User: A tyrosine stands out from a helix of my target, a helix-turn-helix transcriptional regulator from Roseibium, and I have a 91-residue minibinder designed against it.

Target: MNATAEMLTSREQEAFASDTAIMTIDEVLADTKLGKTTVYELMATGTFPKSFKLVGKKMVWLRSEIEHWKRWRIEVSKGDERWHPPAE

Starting binder: SVDIERRGYALIARTKELIRETKRLLRRGASAEELEALIEQLEEVFDAIDALIDEADDKPVDDRLVDRLYDNMMILQVAIKSAREAIAAQQ

The two are predicted to dock like this:
Amino acid sequence: MNATAEMLTSREQEAFASDTAIMTIDEVLADTKLGKTTVYELMATGTFPKSFKLVGKKMVWLRSEIEHWKRWRIEVSKGDERWHPPAE
Amino acid sequence: SVDIERRGYALIARTKELIRETKRLLRRGASAEELEALIEQLEEVFDAIDALIDEADDKPVDDRLVDRLYDNMMILQVAIKSAREAIAAQQ
């Protein structure tokens, strides 16, 4: 289908929303209290927000998606639901 | 960088070998000693990939290779978790 590399997705628009919208792995670890190995395990099972590369080759995350994930983790702890990103 | 990309593909190949070995050892009920040795090798490759991505950060490296390297880091952690669970089950 169309290559929309020039169009901003909802996630890319969010990245420009504030100067704290983007989190590095170290910021994610500090914010969630998770270990690095746990984050990679969660990513592998599809139960963690997807990363992207904004500058350079290092993974970053949207703060809003990490916050949303934390709320979803509480709901998952009450049942066996898989994490889903926020609806657009 | 040709050197970084060559090393990246070697680490991907090594990951594939270790994942096959992990599956084999788990299927045959390998000992805790064997599984601990495997985990050490898995962790070594994970750390090597992590360091290589740092080296690649400001250099001309194929983005698809970088994506594969991150995928391999995830796969390695699943393998490590599986091996650790198998060790725990023996205790």

Model: That is target Y40, flanked by K36, T37, E41, M43 and A44, with K53, K57, K58 and M59 in loops nearby. The binder faces them with its second and third helices and the loop between. All structures and binding effects here are computed, not measured.

User: Binder loop residue V61 rests against target K57. Does V61→E improve predicted affinity?

Model: No, it is predicted to be far poorer, with no reliable docking. Glutamate beside lysine looks attractive, but valine probably suits the lysine's hydrocarbon stem better.

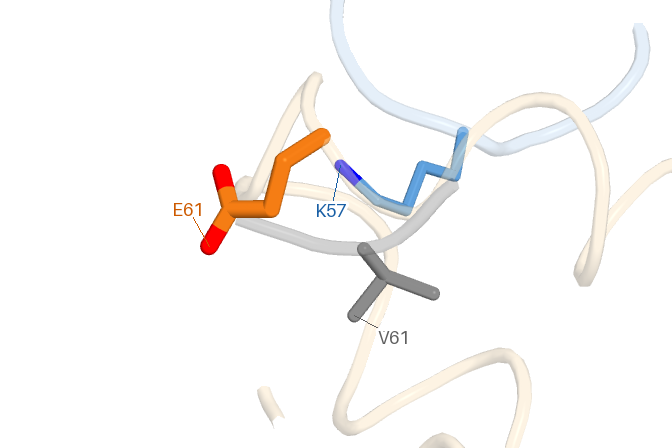
V61→E laid onto the earlier pose near target K57, with the old side chain gray, the new one orange and target residues blue. Only one of the repeated predictions is pictured each time, with dashes for its possible hydrogen bonds; a bond that most other predictions lack is treated as absent in the text.

User: D50, on the binder's second helix, forms a salt bridge with target K36. What is the net effect of D50→N?

Model: A predicted gain, making this mutant the baseline. N50 loses the bridge and only grazes target K58, but binder Q77 and R84 now hydrogen-bond to target T37. A small shift in seating may repay the loss.

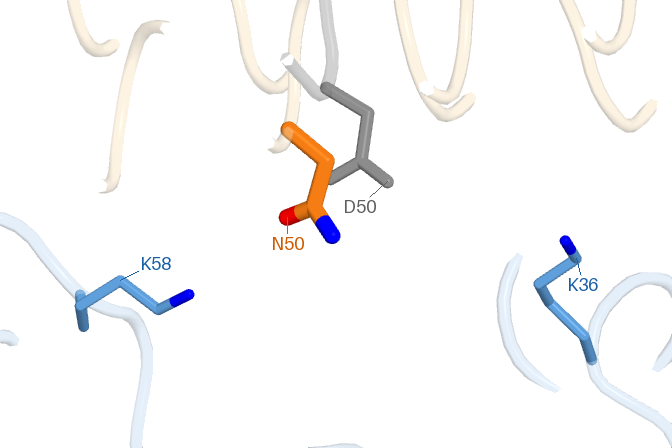
D50→N with target K36 and K58.

User: M74, on the third helix, lies against target Y40, M43 and A44. Would M74→K be an upgrade?

Model: No, a predicted downgrade. Lysine reaches the same residues, but the hydrogen bonds to target T37 disappear, which may explain the cost.

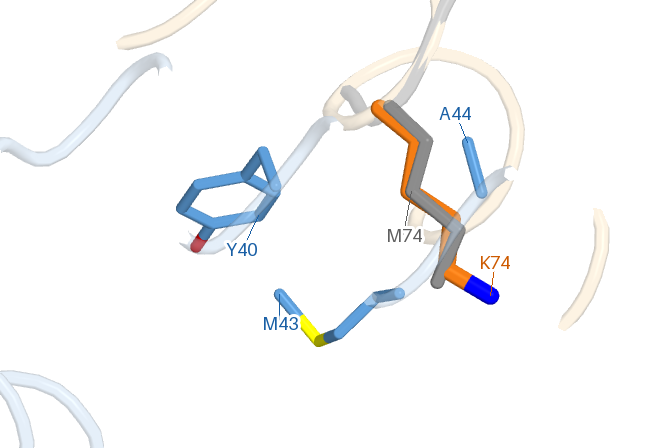
M74→K with target Y40, M43 and A44.

User: D67, on the same helix, pairs with target K53. What is D67→F likely to do?

Model: Diminish binding sharply, by the prediction, leaving no dependable pose. The swap removes a salt bridge and adds a bulky ring, and either could be responsible.

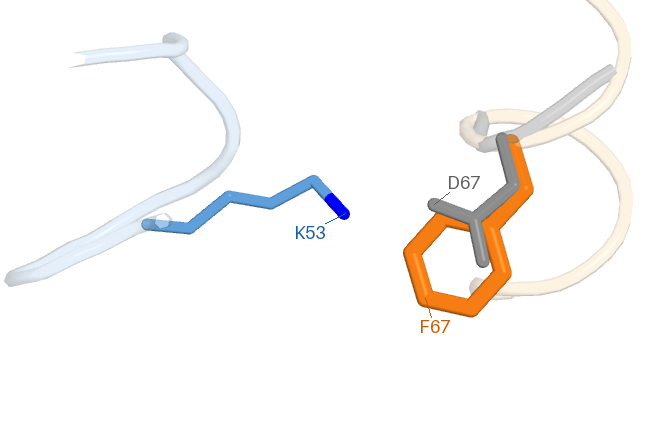
D67→F laid onto the earlier pose near target K53.

User: Third-helix Q77 contacts target K36, T37 and Y40, hydrogen-bonding to T37. Claim: Q77→G binds better. Agree or disagree?

Model: Agree, it is predicted to bind far better and becomes the baseline. Glycine only brushes target T37 and E41, but binder F46 now reaches T37 and binder Y70 reaches Y40. Removing the side chain probably lets the helices settle closer.

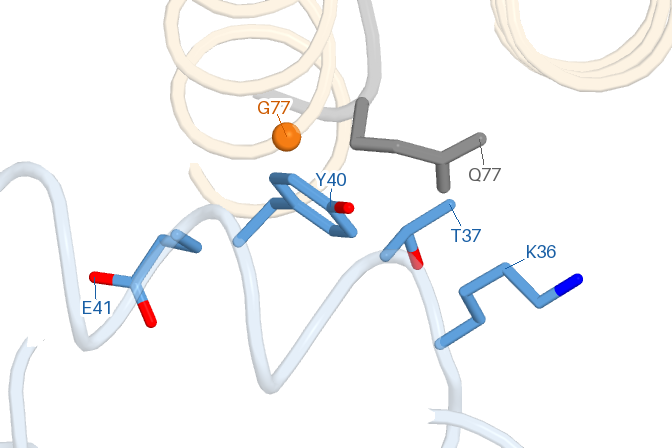
Q77→G with target K36, T37, Y40 and E41.

User: Binder M74 now touches target Y40 and A44, while G77 skims T37 and E41. Does M74→G + G77→A raise affinity?

Model: No, predicted affinity is about equal, so the baseline stays. G74 makes little contact, while A77 nestles against target T37, Y40 and E41. A loss and a gain may cancel, or both swaps may be harmless.

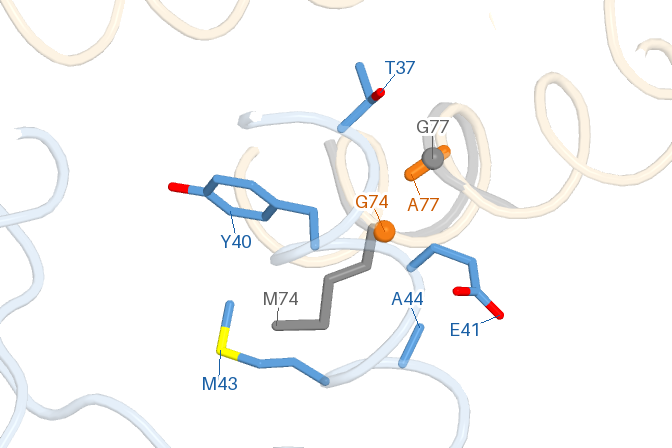
M74→G + G77→A with target T37, Y40, E41, M43 and A44.

User: Second-helix F46 sits against target K36, T37 and Y40. What is the net effect of F46→M?

Model: A predicted loss. Methionine keeps target K36 and Y40 but misses T37, and a new salt bridge from binder D47 to K36 does not compensate. A flat ring probably fills this spot better than a flexible chain.

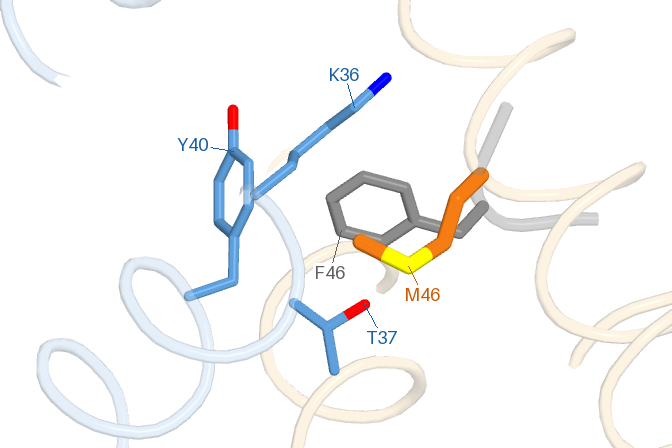
F46→M with target K36, T37 and Y40.

User: Suppose we swap in F46→W + A56→L. Besides F46's contacts, that involves A56, which ends the second helix, touching target K57 and bonding to it through the backbone. An upgrade?

Model: No, a large predicted downgrade. Tryptophan retains phenylalanine's partners, and leucine touches target K57 without the hydrogen bond. Extra bulk may be the trouble, though neither swap is isolated.

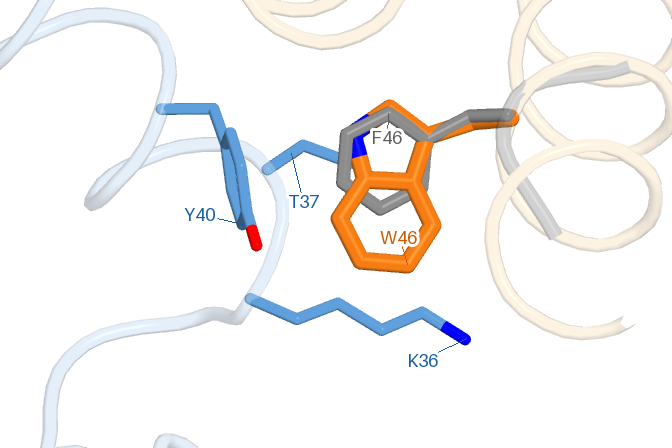
F46→W with target K36, T37 and Y40.

User: On the third helix, Y70 contacts target Y40 and M59 and hydrogen-bonds to the backbone of K57 and M59. Binder K81 pairs with target E41. What is Y70→F + K81→N likely to do?

Model: Likely diminish binding, according to the prediction. F70 lies against target Y40, M43 and M59 but has no hydroxyl for those bonds. N81 touches E41 without a salt bridge. Either loss could matter.

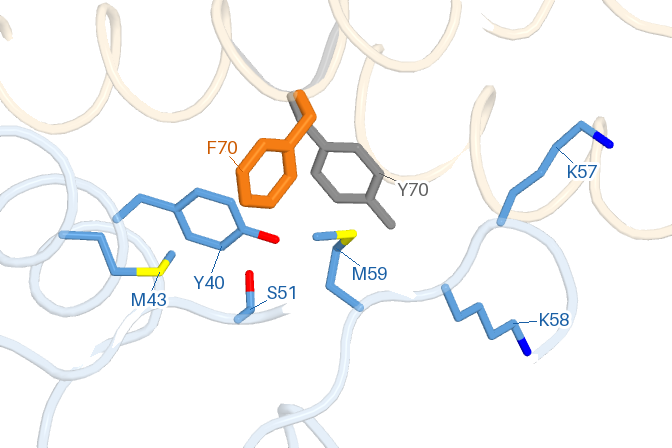
Y70→F with target Y40, M43, K57 and M59.

User: Binder D57, just before the loop, hydrogen-bonds to target K57's backbone, and binder K59, in the loop, bonds to K57 through its own backbone. Claim: D57→E + K59→E binds better.

Model: Disagree; predicted binding is about equal, and neither swap is kept. E57 adds contacts with target G56 and K58 to no evident benefit. E59 preserves its bond, which needs no particular side chain.

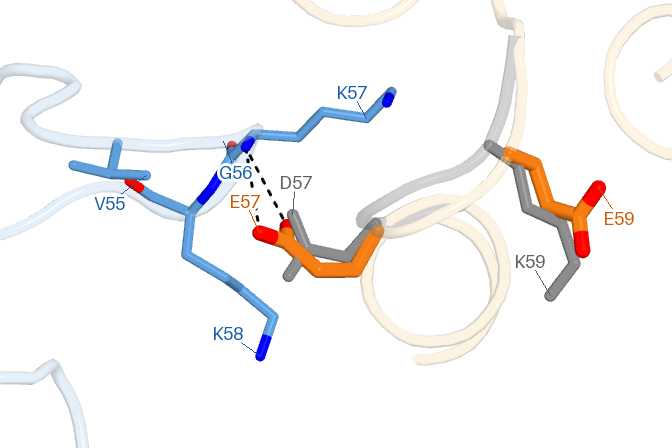
D57→E + K59→E with target V55, G56, K57 and K58.

User: Binder F46 still meets target K36, T37 and Y40, and V61 now just grazes K57. Does F46→Q + V61→D give better affinity?

Model: No, far poorer in the prediction, with no trustworthy pose. Both swaps make a hydrophobic position polar. The second echoes V61→E, but the blame cannot be divided.

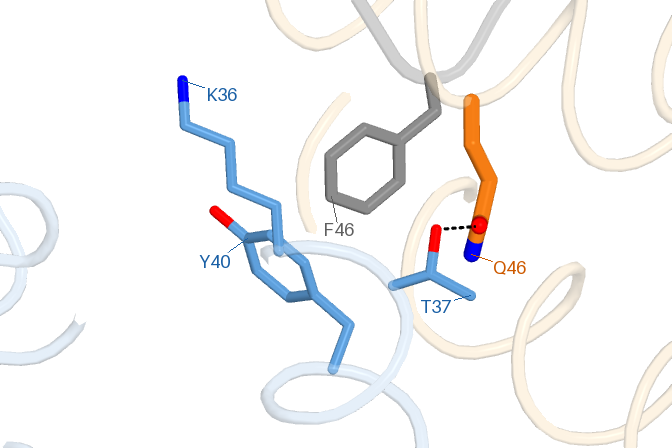
F46→Q with target K36, T37 and Y40.

User: Binder M74 contacts target Y40 and A44, and V78, a turn along, contacts E41. What is the net effect of M74→F + V78→T?

Model: A large predicted loss, without a settled complex. A rigid ring may crowd the target helix, or threonine's hydroxyl may suit the contact less than valine's methyl.

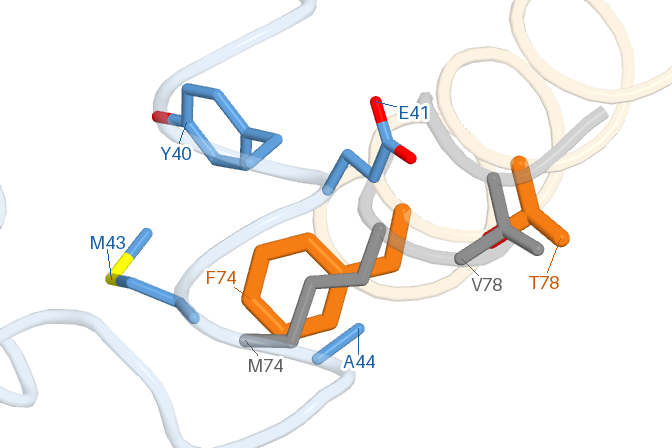
M74→F + V78→T with target Y40, E41, M43 and A44.

User: Would F46→E + D57→T be an upgrade? It replaces the ring beside target Y40 and the aspartate bonded to target K57's backbone.

Model: No, a steep predicted downgrade, and the docking is uncertain. Glutamate probably cannot replace the ring's packing, even with target K36 nearby, and threonine may lose the backbone bond.

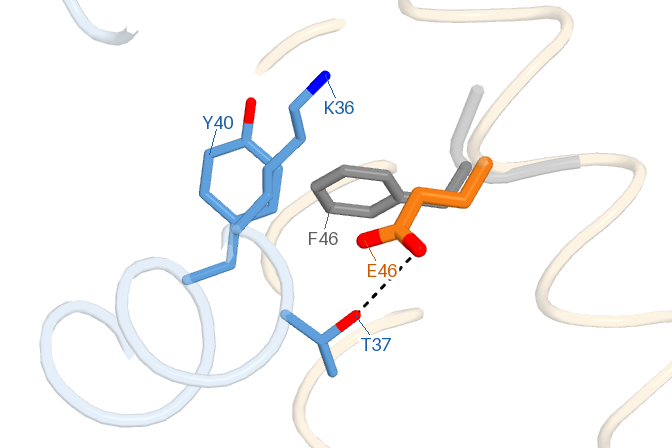
F46→E with target K36, T37 and Y40.

User: What is F46→Y + V78→N likely to do, changing that same ring and the valine against target E41?

Model: Greatly diminish predicted binding, with no convincing pose. Both swaps put polar groups into nonpolar contacts, and this mutant cannot separate them.

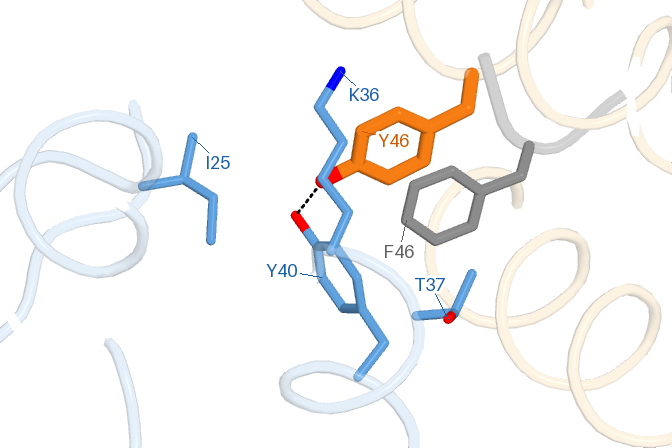
F46→Y with target I25, K36, T37 and Y40.

User: Claim: F46→Y alone, at the spot touching target K36, T37 and Y40, beats the baseline.

Model: Disagree; it is predicted to bind far worse, again without reliable docking. One added hydroxyl is enough, perhaps because it lacks room or is costly to bury.

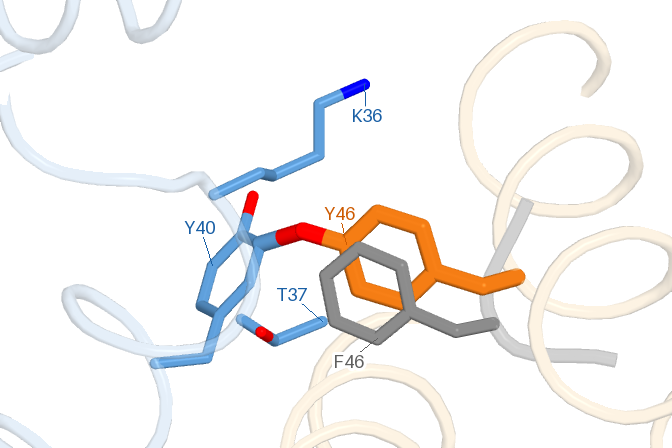
F46→Y with target K36, T37 and Y40.

User: Binder N50 is now in faint contact with target K36, and M74 touches Y40 and A44. Does N50→D + M74→K improve affinity?

Model: Yes, predicted affinity improves, and this is the new baseline. D50 restores the salt bridge to target K36, K74 lies along M43 and A44, and binder Y70 gains target K53. Each swap goes against an earlier result, obtained with Q77 present. Glycine there may change what its neighbors need, though neither swap can be credited alone.

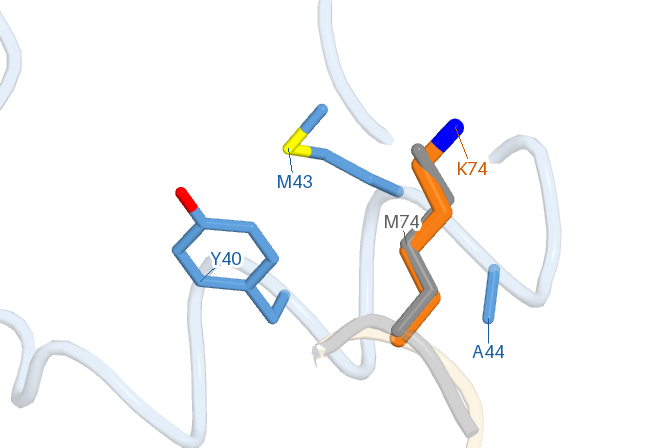
M74→K with target Y40, M43 and A44.

User: Binder A56 skims target K57. Y70 contacts target Y40, K53 and M59 and bonds to the K57 and M59 backbone. What is the net effect of A56→K + Y70→F?

Model: A net loss in predicted binding. K56 bonds to target G56's backbone, but F70 loses its hydrogen bonds and K53 contact. Binder D54, D57 and K59 also lose their links to the target loop, although D67 gains a bridge to K57. Both mutants carrying Y70→F fare worse, which suggests the hydroxyl matters without proving it.

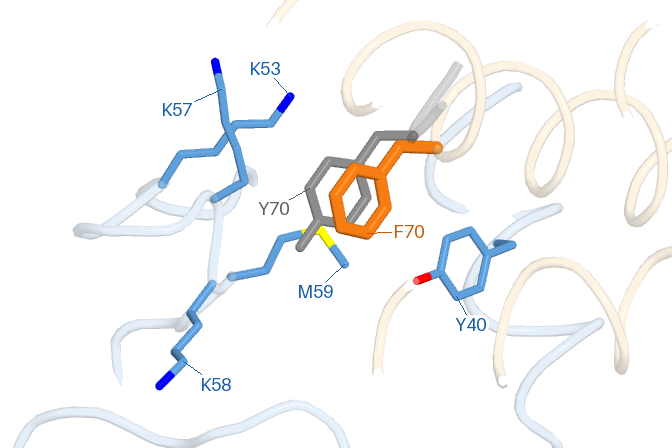
Y70→F with target Y40, K53, K57, K58 and M59.

User: Binder K59 bonds to target K57 through its backbone. Would K59→E by itself be an upgrade?

Model: No, the prediction is more of a wash, so the baseline stands. The bond survives the charge reversal, suggesting the side chain contributes little.

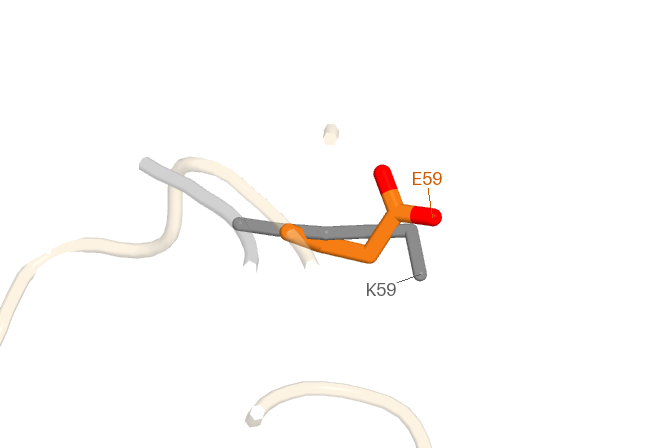
K59→E, with no target residue close enough to be drawn.

User: Binder F46 touches target K36, T37 and Y40, while third-helix R84 grazes T37. What is F46→Y + R84→M likely to do?

Model: Diminish predicted binding heavily. Y46 keeps those contacts and even hydrogen-bonds to the backbone of target K36 and T37. However, M84 finds no steady partner, binder I80 leaves T37, and the bridge from binder K81 to E41 breaks. Tyrosine is the likelier cause, given its earlier result alone.

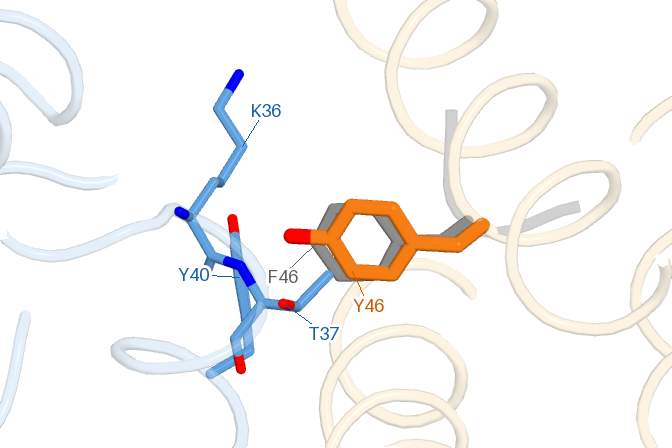
F46→Y with target K36, T37 and Y40.

User: Which design is best overall, and what does this target want?

Model: The best carries M74→K + Q77→G, with D50 back as it began. It has a confidently modelled interface and is predicted to bind far better than the start.

Final binder: SVDIERRGYALIARTKELIRETKRLLRRGASAEELEALIEQLEEVFDAIDALIDEADDKPVDDRLVDRLYDNMKILGVAIKSAREAIAAQQ

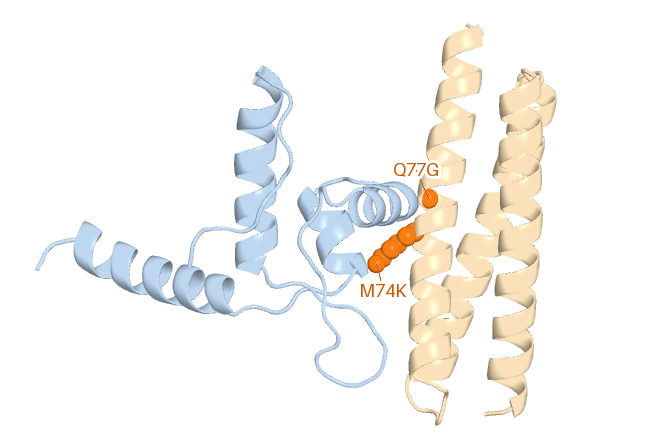
The whole final complex, target pale blue and binder pale orange, with side chains that differ from the start as orange spheres.

The predictions favor phenylalanine at binder position 46, against target K36, T37 and Y40, and a tiny residue at 77, with glycine giving the largest gain. They also appear to favor tyrosine at 70, spanning target Y40 and the loop backbone, and valine at 61, beside target K57.

Around that core, binder D50, D54 and D67 pair with target K36, K58 and K53, and binder K81 with target E41. Of these, only D67 has a single swap supporting it. The choices at 50 and 74 seem to depend on context, with aspartate and lysine favored together alongside G77. Binder position 59 accepts either charge.

The predictions argue against tyrosine or methionine at 46, an acid at 61 and phenylalanine at 67. Less certainly, since those swaps came in pairs, they disfavor tryptophan or polar residues at 46, a ring at 74, polar residues at 78 and losing the hydroxyl at 70.